The nanobody covers a mostly helical surface on its target, a glycoside hydrolase family protein from Gammaproteobacteria. One helical stretch offers tyrosines and an arginine, another carries a glutamate and leads into a loop, and a third adds an asparagine and an isoleucine. All structures and binding effects here are computed predictions, with no experimental measurements behind them.

Target sequence: MARLNEVQAGGANVLRFLDLIAFSEGTSPVAGSDDGYNVLYGRGLFTGYQDHPRRKLTFPINGKPVTSTAAGRYQLLERYWDAYRVSLRLQGGFTPENQDRVALQQVRECRALDDIKAGRIQQAIAKCSNIWASFPGNAYGQNPHQLEKLLAQWRKLGGVLA

Starting nanobody: QVQLQESGGGLEQAGDSLRLSCAASGLVFALYSFGWFRQAPGKEREFVAYIDDIGGSTYYTNSVKGRFTISRDNAKNTVYLQMNSLKPEDTAVYYCARSKSFGYHDTSGGSYYWGQGTQVTVSS

Predicted complex (target, then binder):
């Protein structure tokens, strides 16, 4: 579960949307993890939240090597952590709460926050696909099975649809 | 709240110069690519200029090359379009645009969020 409270996040639906991102990115389901907050690219674990782990890892995706520094519950790249930490004037390290704060700001930058609060989750997912590749976009040819799984998970998280 | 606010438009004579500004707020400016598009009356919105997130790559439509310069100031969260040697065909509403995602973006309008625009009118 996300570590910000409802006041910090701007409502219960916003917290549940952060949990949906973690589900879609495959981090919160990682066994033995700290609810996805200590997950590396490729589903390994890291220790300590003093900083982004800054590990450049390569794994095959569809038979081709893919290299990434993605880390944490929302799979944030090292370069993006550095920019958001400064811009948001975050105190402390790559803590669960700071990971939530960065993800929340990215949701706002996708212009999805009002959709989430209103329960328009399909629209929110499509807008946030600009940041999280595991989300299907608005374009034809998106996997409707993946969207159905995300909407089912949204209901399991206690999210309200409009 | 994420906003793009253009300013600096106006009425100029052919041959004059004008500088447009776009103040961006509510986002981490340094991570996004930016562009300028324009729309003349009765025409489709067309690409004018692009600048990447690090300011190293710029790109211009052919009709403005050598006359227009896009730049950015990450400290001020502002994008500029310096327009020199203005021509009547430069008359349009100019829109600041920021990329929807990070990294390189093409010149298509679908990859961008848009400001409200600022009018530039160039008389002969």
């Amino acid at each position: 579960m996300a570590r910000l409270n409802e006041v910090q996040a701007g409502g219960a639906n916003v917290l549940r949307f952060l949990d949906l991102i973690a589900f879609s990115e495959g981090t919160s389901p990682v066994a033995g993890s700290d609810d996805g907050y200590n997950v590396l690219y490729g589903r390994g674990l890291f220790t300590g939240y003093q900083d982004h782990p800054r590990r450049k890892l390569t794994f095959p995706i569809n038979g081709k090597p893919v290299t990434s520094t993605a880390a944490g519950r929302y799979q944030l790249l090292e370069r993006y952590w550095d920019a958001y930490r400064v811009s948001l004037r975050l105190q402390g390290g790559f803590t669960p709460e700071n990971q939530d704060r960065v993800a929340l700001q990215q949701v706002r930058e996708c212009r999805a926050l009002d959709d989430i609060k209103a329960g328009r989750i399909q629209q929110a997912i499509a807008k946030c696909s600009n940041i999280w590749a595991s989300f299907p976009g608005n374009a034809y040819g998106q996997n409707p099975h993946q969207l159905e799984k995300l909407l089912a998970q949204w209901r399991k998280l206690g999210g309200v649809l409009a | 709240q994420v906003q793009l606010q253009e300013s600096g438009g106006g009425l100029e004579q052919a041959g004059d110069s004008l500088r447009l500004s776009c103040a961006a707020s509510g986002l981490v400016f340094a991570l996004y690519s930016f562009g300028w598009f324009r729309q003349a009356p009765g025409k489709e919105r067309e690409f004018v200029a692009y600048i990447d997130d690090i300011g190293g790559s710029t790109y211009y439509t052919n009709s403005v090359k050598g006359r227009f310069t896009i730049s950015r100031d990450n400290a001020k969260n502002t994008v500029y379009l310096q327009m020199n040697s203005l021509k009547p065909e430069d008359t349009a509403v100019y829109y600041c645009a920021r990329s929807k995602s990070f990294g390189y973006h093409d010149t298509s309008g679908g990859s961008y969020y848009w400001g409200q625009g600022t009018q530039v009118t160039v008389s002969s």

Numbering runs sequentially along each chain, not by an antibody scheme. Every mutation is in the nanobody, and each variant is made from and compared with the template, meaning the best design so far.

## Variant 1: positions 27 and 113

The mutations are Leu27 to Glu in CDR1 and Tyr113 to Ser in CDR3. Leu27 lies against target Glu109, while Tyr113 hydrogen-bonds to the backbone of target Cys110 and rests on target Arg111. The calculation strongly disfavors the pair, and no reliable pose emerges. Glu27 might repel target Glu109, and serine is probably too short to replace tyrosine, but the effects cannot be separated.

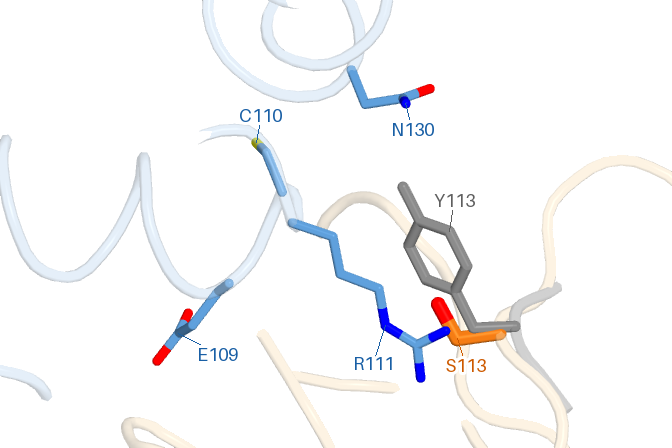
Tyr113 to Ser, overlaid on the template's pose near target Glu109, Cys110 and Arg111, with the old side chain gray, the new one orange and target residues blue. Only one of the repeated predictions is pictured each time, with dashes for its possible hydrogen bonds; the text goes by what most predictions agree on, which may be fewer bonds.

## Variant 2: position 113

Tyr113 to Met changes only the residue touching target Cys110 and Arg111. This variant underperforms in silico and cannot be placed with confidence. Methionine is long and hydrophobic, but it lacks the ring and hydroxyl that probably suit this edge of the site.

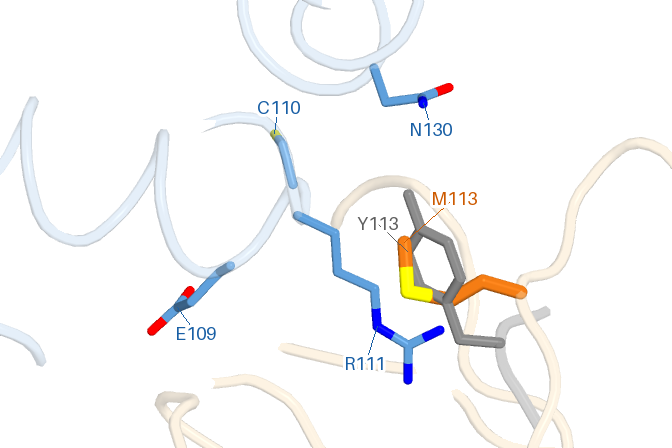
Tyr113 to Met, beside target Cys110 and Arg111.

## Variant 3: positions 55 and 102

Gly55 to Asp in CDR2 comes with Phe102 to Arg in CDR3. Gly55 has no consistent target contact, whereas Phe102 nestles against target Tyr80, Tyr84 and Ile131. By the model, the variant is much less likely to bind, and its pose is uncertain. Pushing a charge into that largely hydrophobic patch could be costly, though Asp55 may contribute too.

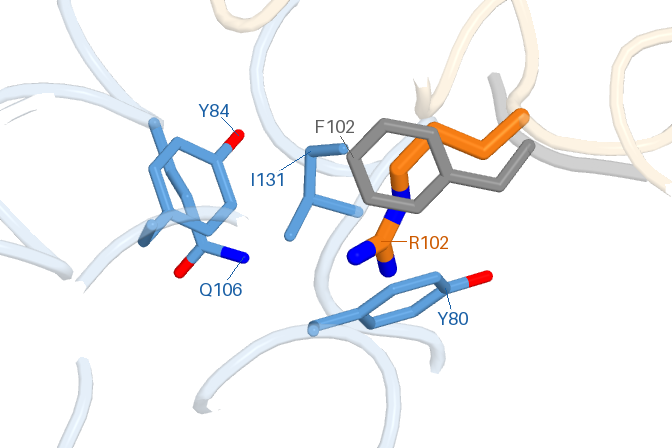
Phe102 to Arg, among target Tyr80, Tyr84, Gln106 and Ile131.

## Variant 4: position 102

Phe102 to Ser, on its own, replaces the ring that meets target Tyr80, Tyr84 and Ile131. The predicted effect is strongly negative, with no dependable pose. A side chain this small presumably leaves the patch unfilled.

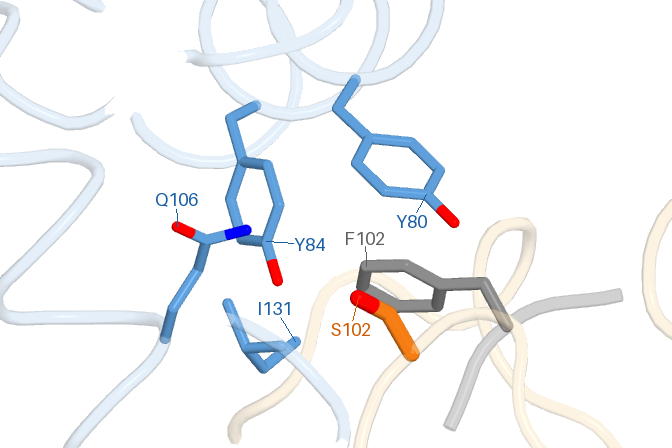
Phe102 to Ser, with target Tyr80, Tyr84, Gln106 and Ile131.

## Variant 5: positions 102 and 109

Phe102 to Ser is now paired with Gly109 to Glu, also in CDR3. Unlike Phe102 in its tyrosine-lined patch, the nanobody's Gly109 makes no lasting target contact. The combination underperforms badly in silico, again without a trustworthy pose. Ser102 alone already causes a large drop, so all we learn about the added glutamate is that it provides no rescue.

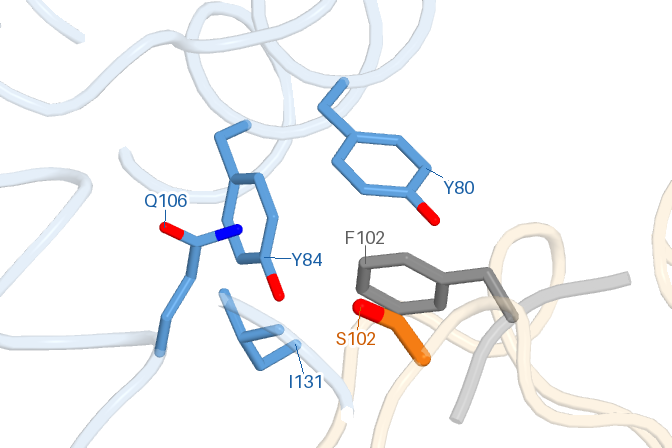
Phe102 to Ser, facing target Tyr80, Tyr84 and Ile131.

## Variant 6: position 54

Ile54 to Glu alters a CDR2 residue with no regular target contact, next to the Asp53 that forms a salt bridge with target Arg79. The calculation favors it, and it becomes the template. Glu54 makes no consistent contact either, so contacts do not explain the gain. Extra negative charge in the neighborhood of target Arg79 is one possibility.

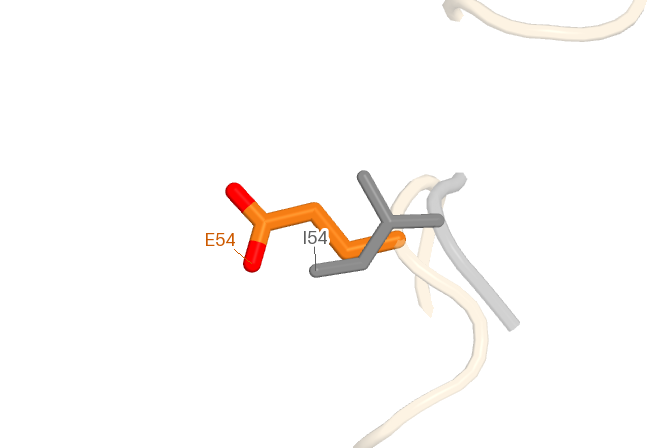
Ile54 to Glu, with no target residue near enough to draw.

## Variant 7: positions 32 and 101

This variant combines Tyr32 to Arg in CDR1 with Ser101 to Gln in CDR3. Tyr32 both leans on and hydrogen-bonds to target Glu109, and Ser101 touches target Asn130. The pair is heavily disfavored by the calculation and yields no convincing pose. Arginine could in principle pair with the glutamate, but it may not reproduce the tyrosine's fit, or glutamine may crowd the loop.

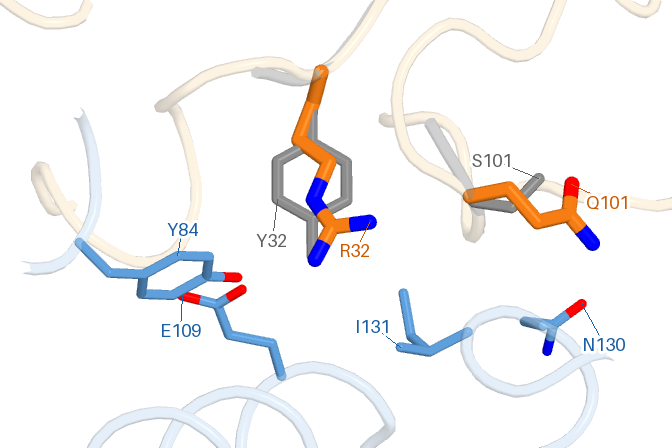
Tyr32 to Arg and Ser101 to Gln, overlaid on the template's pose near target Tyr84, Glu109, Asn130 and Ile131.

## Variant 8: positions 28 and 101

Val28 to Ser is tested with Ser101 to Ala. In CDR1, Val28 sits against target Ala83, Tyr84 and Ser87, and its backbone hydrogen-bonds to target Glu109. Ser101 meets target Asn130. The model rates this variant much less likely to bind. The nanobody adopts a different pose, with Ser28 no longer holding the target and Ala101 against target Glu109. Losing valine's branched shape may loosen CDR1, although the alanine could share responsibility.

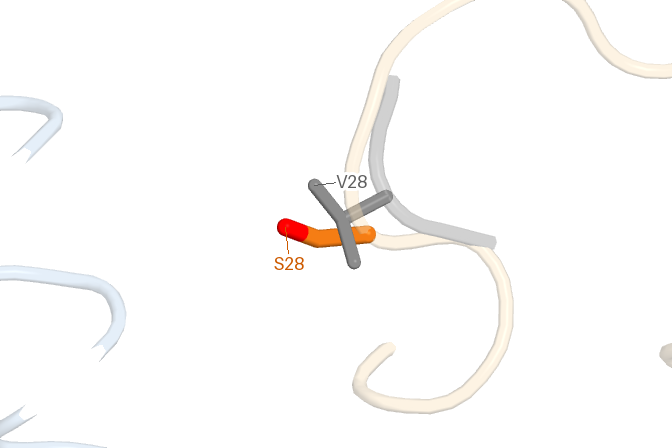
Val28 to Ser, with the template overlaid on the variant's pose and no target residue within drawing range.

## Variant 9: position 112

Tyr112 to Asp changes a CDR3 residue that has no persistent target contact. The predicted effect is large and negative, and the pose is unreliable. No lost contact accounts for this. The tyrosine may help support the shape of CDR3.

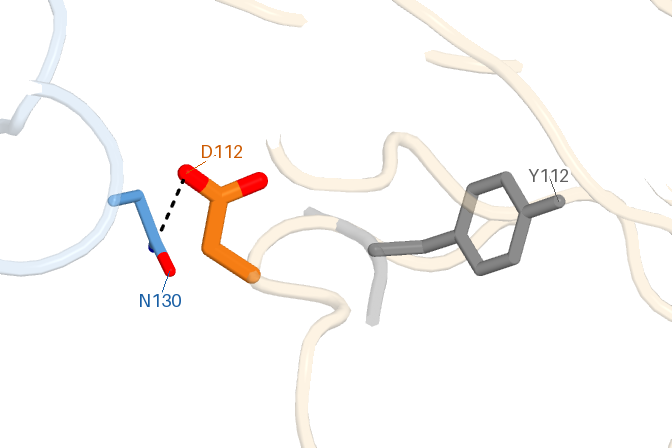
Tyr112 to Asp, shown with target Asn130.

## Variant 10: positions 101 and 102

Ser101 to Pro and Phe102 to Ile alter the neighbors that touch target Asn130 and the target's Tyr80, Tyr84 and Ile131 patch, respectively. In silico, the variant underperforms by a wide margin, with no credible placement. Proline may constrain the loop awkwardly, and isoleucine, though hydrophobic, has no flat ring to offer the tyrosines. Either could be responsible.

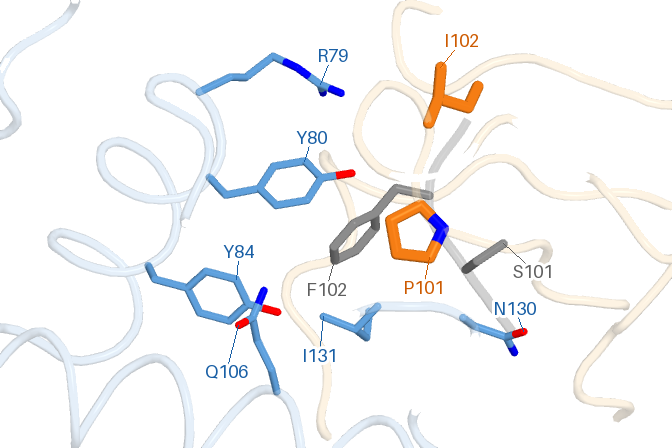
Ser101 to Pro and Phe102 to Ile, near target Tyr80, Tyr84, Asn130 and Ile131.

## Variant 11: positions 28 and 31

Val28 to Thr and Leu31 to Val both lie in CDR1. Val28 contacts target Ala83, Tyr84, Ser87 and Glu109, while Leu31 covers target Tyr80, Ala83 and Tyr84. By the model, the variant is more likely to bind, and both mutations join Glu54 in the template.

Thr28 retains valine's packing and backbone hydrogen bond, and adds hydrogen bonds to target Ser87 and Glu109. Val31 keeps both tyrosines but gives up target Ala83. Threonine has valine's branched shape plus a hydroxyl, which plausibly suits this partly polar spot, but neither mutation is tested alone.

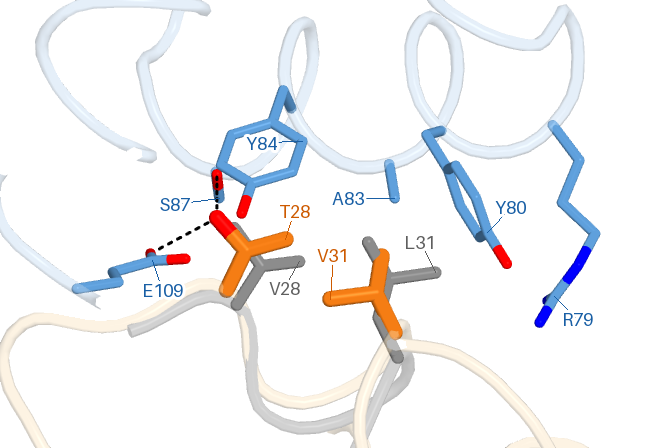
Val28 to Thr and Leu31 to Val, against target Tyr80, Ala83, Tyr84, Ser87 and Glu109.

## Variant 12: position 99

Ser99 to Ala removes a hydroxyl from a CDR3 residue with no stable target contact. The predicted effect is about neutral, so the template keeps serine. Alanine does not engage the target either, suggesting that the hydroxyl matters little.

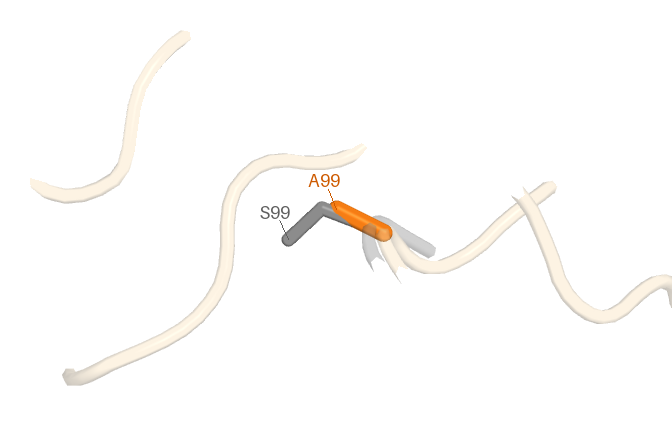
Ser99 to Ala, with no target residue close enough to show.

## Variant 13: positions 26 and 102

Gly26 to Leu in CDR1 accompanies Phe102 to His. The Gly26 backbone hydrogen-bonds to target Gln105, and Phe102 occupies the patch of target Tyr80, Tyr84 and Ile131. The calculation neither favors nor disfavors the pair appreciably, and the template stays.

His102 keeps those contacts, reaches target Gln106 and hydrogen-bonds to target Tyr84. Leu26 loses the backbone bond and only grazes target Gln105 and Glu109, while framework Val2 lets go of that glutamate. A gain in CDR3 may be offsetting a loss in CDR1.

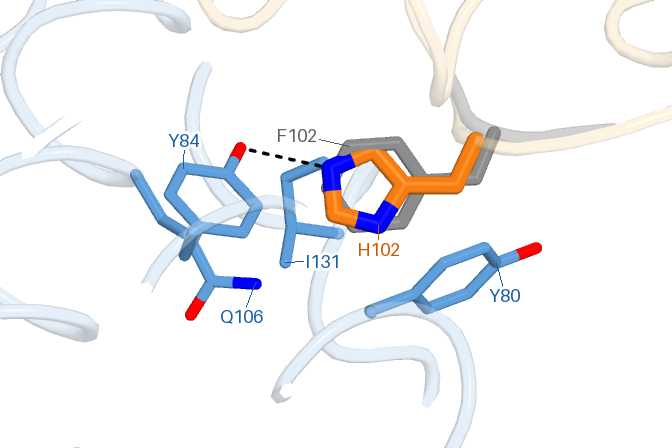
Phe102 to His, among target Tyr80, Tyr84, Gln106 and Ile131.

## Variant 14: positions 112 and 113

Tyr112 to Asp and Tyr113 to Met now appear together. Tyr112 has no regular target partner, and Tyr113 holds target Cys110 and Arg111. The variant is less likely to bind, by the model.

The Asp112 backbone hydrogen-bonds to target Arg111, and Met113 still rests on that arginine, but the bond to target Cys110 is gone. Phe102 also takes over from Ser101 against target Asn130. The missing tyrosine bond may be part of the cost. The drop is milder than for Asp112 alone, though the template has changed since then.

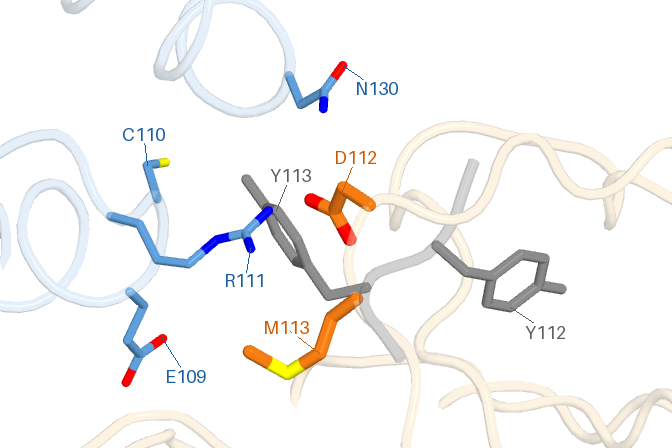
Tyr112 to Asp and Tyr113 to Met, near target Cys110, Arg111 and Asn130.

## Variant 15: positions 101 and 102

Ser101 to Gly is combined with Phe102 to His, replacing the residues against target Asn130 and the tyrosine-lined patch. This variant outperforms the template in silico, and both mutations carry forward.

Gly101 merely brushes target Asn130 and Ile131. His102 again touches target Tyr80, Tyr84, Gln106 and Ile131, with a hydrogen bond to Tyr84. Histidine appears to supply a flat ring with useful polarity, and glycine may let the loop settle around it. Neither is isolated, so the credit belongs to the pair.

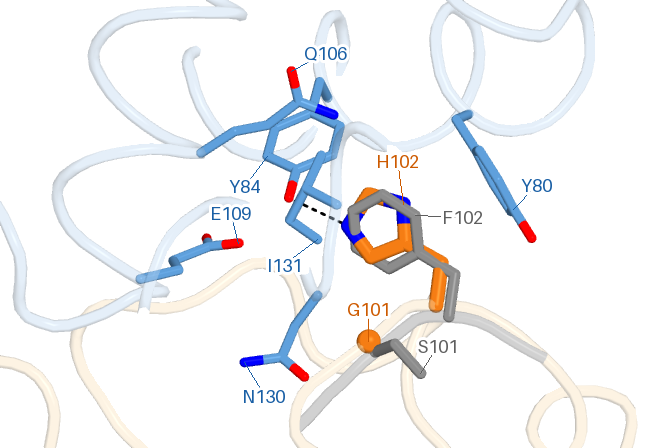
Ser101 to Gly and Phe102 to His, with target Tyr80, Tyr84, Gln106, Asn130 and Ile131.

## Variant 16: positions 101 and 113

Gly101 to Asp comes with Tyr113 to Asn. Gly101 only skims target Asn130 and Ile131, whereas Tyr113 engages target Cys110 and Arg111. The predicted effect is sharply negative.

Asp101 lies against target Asn130, but Asn113 has no firm contact. Elsewhere, Val2 gains packing and a backbone hydrogen bond with target Arg111, and Glu54 forms a salt bridge with target Arg79. These additions apparently cannot make up for losing the tyrosine, adding charge at 101, or both.

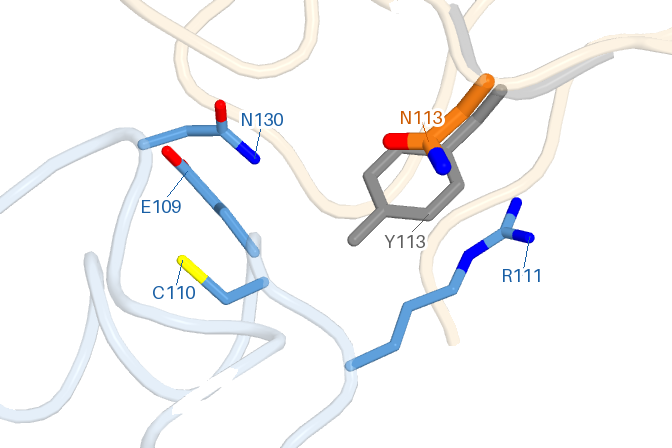
Tyr113 to Asn, beside target Glu109, Cys110 and Arg111.

## What this target wants

The best design overall is variant 15, carrying Val28 to Thr, Leu31 to Val, Ile54 to Glu, Ser101 to Gly and Phe102 to His. Its predicted interface is confident, and by the model it is far more likely to bind than the starting nanobody.

Final nanobody: QVQLQESGGGLEQAGDSLRLSCAASGLTFAVYSFGWFRQAPGKEREFVAYIDDEGGSTYYTNSVKGRFTISRDNAKNTVYLQMNSLKPEDTAVYYCARSKGHGYHDTSGGSYYWGQGTQVTVSS

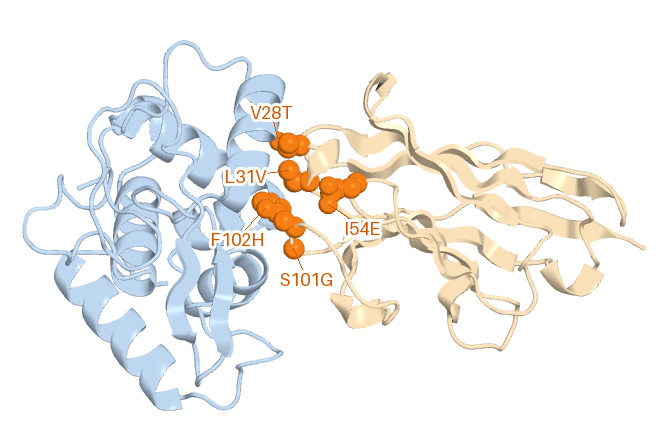
The final complex, with the target pale blue, the nanobody pale orange and side chains that differ from the start as orange spheres.

The predictions favor a flat ring at nanobody position 102 against target Tyr80, Tyr84 and Ile131, with histidine next to Gly101 the best combination tried. In CDR1 they favor compact, branched side chains: Thr28 linking target Ser87 and Glu109, and Val31 on the tyrosines. Acidic residues suit the area around target Arg79, where Asp53 forms a salt bridge and Glu54 packs in the final model.

They also favor keeping Tyr113 at target Cys110 and Arg111, since every variant replacing it underperforms. Target Glu109 stays surrounded by the nanobody's Val2, Leu27, Thr28, Tyr32 and Arg98, while Gly26 holds target Gln105 and Lys100 touches target Asn130.

The clearest things to avoid, by the calculation, are serine at 102, methionine at 113 and aspartate at 112, each disfavored on its own. Charges at 27 or 32, serine at 28, arginine or isoleucine at 102, and larger side chains at 101 also look unpromising, though that evidence comes only from paired mutations.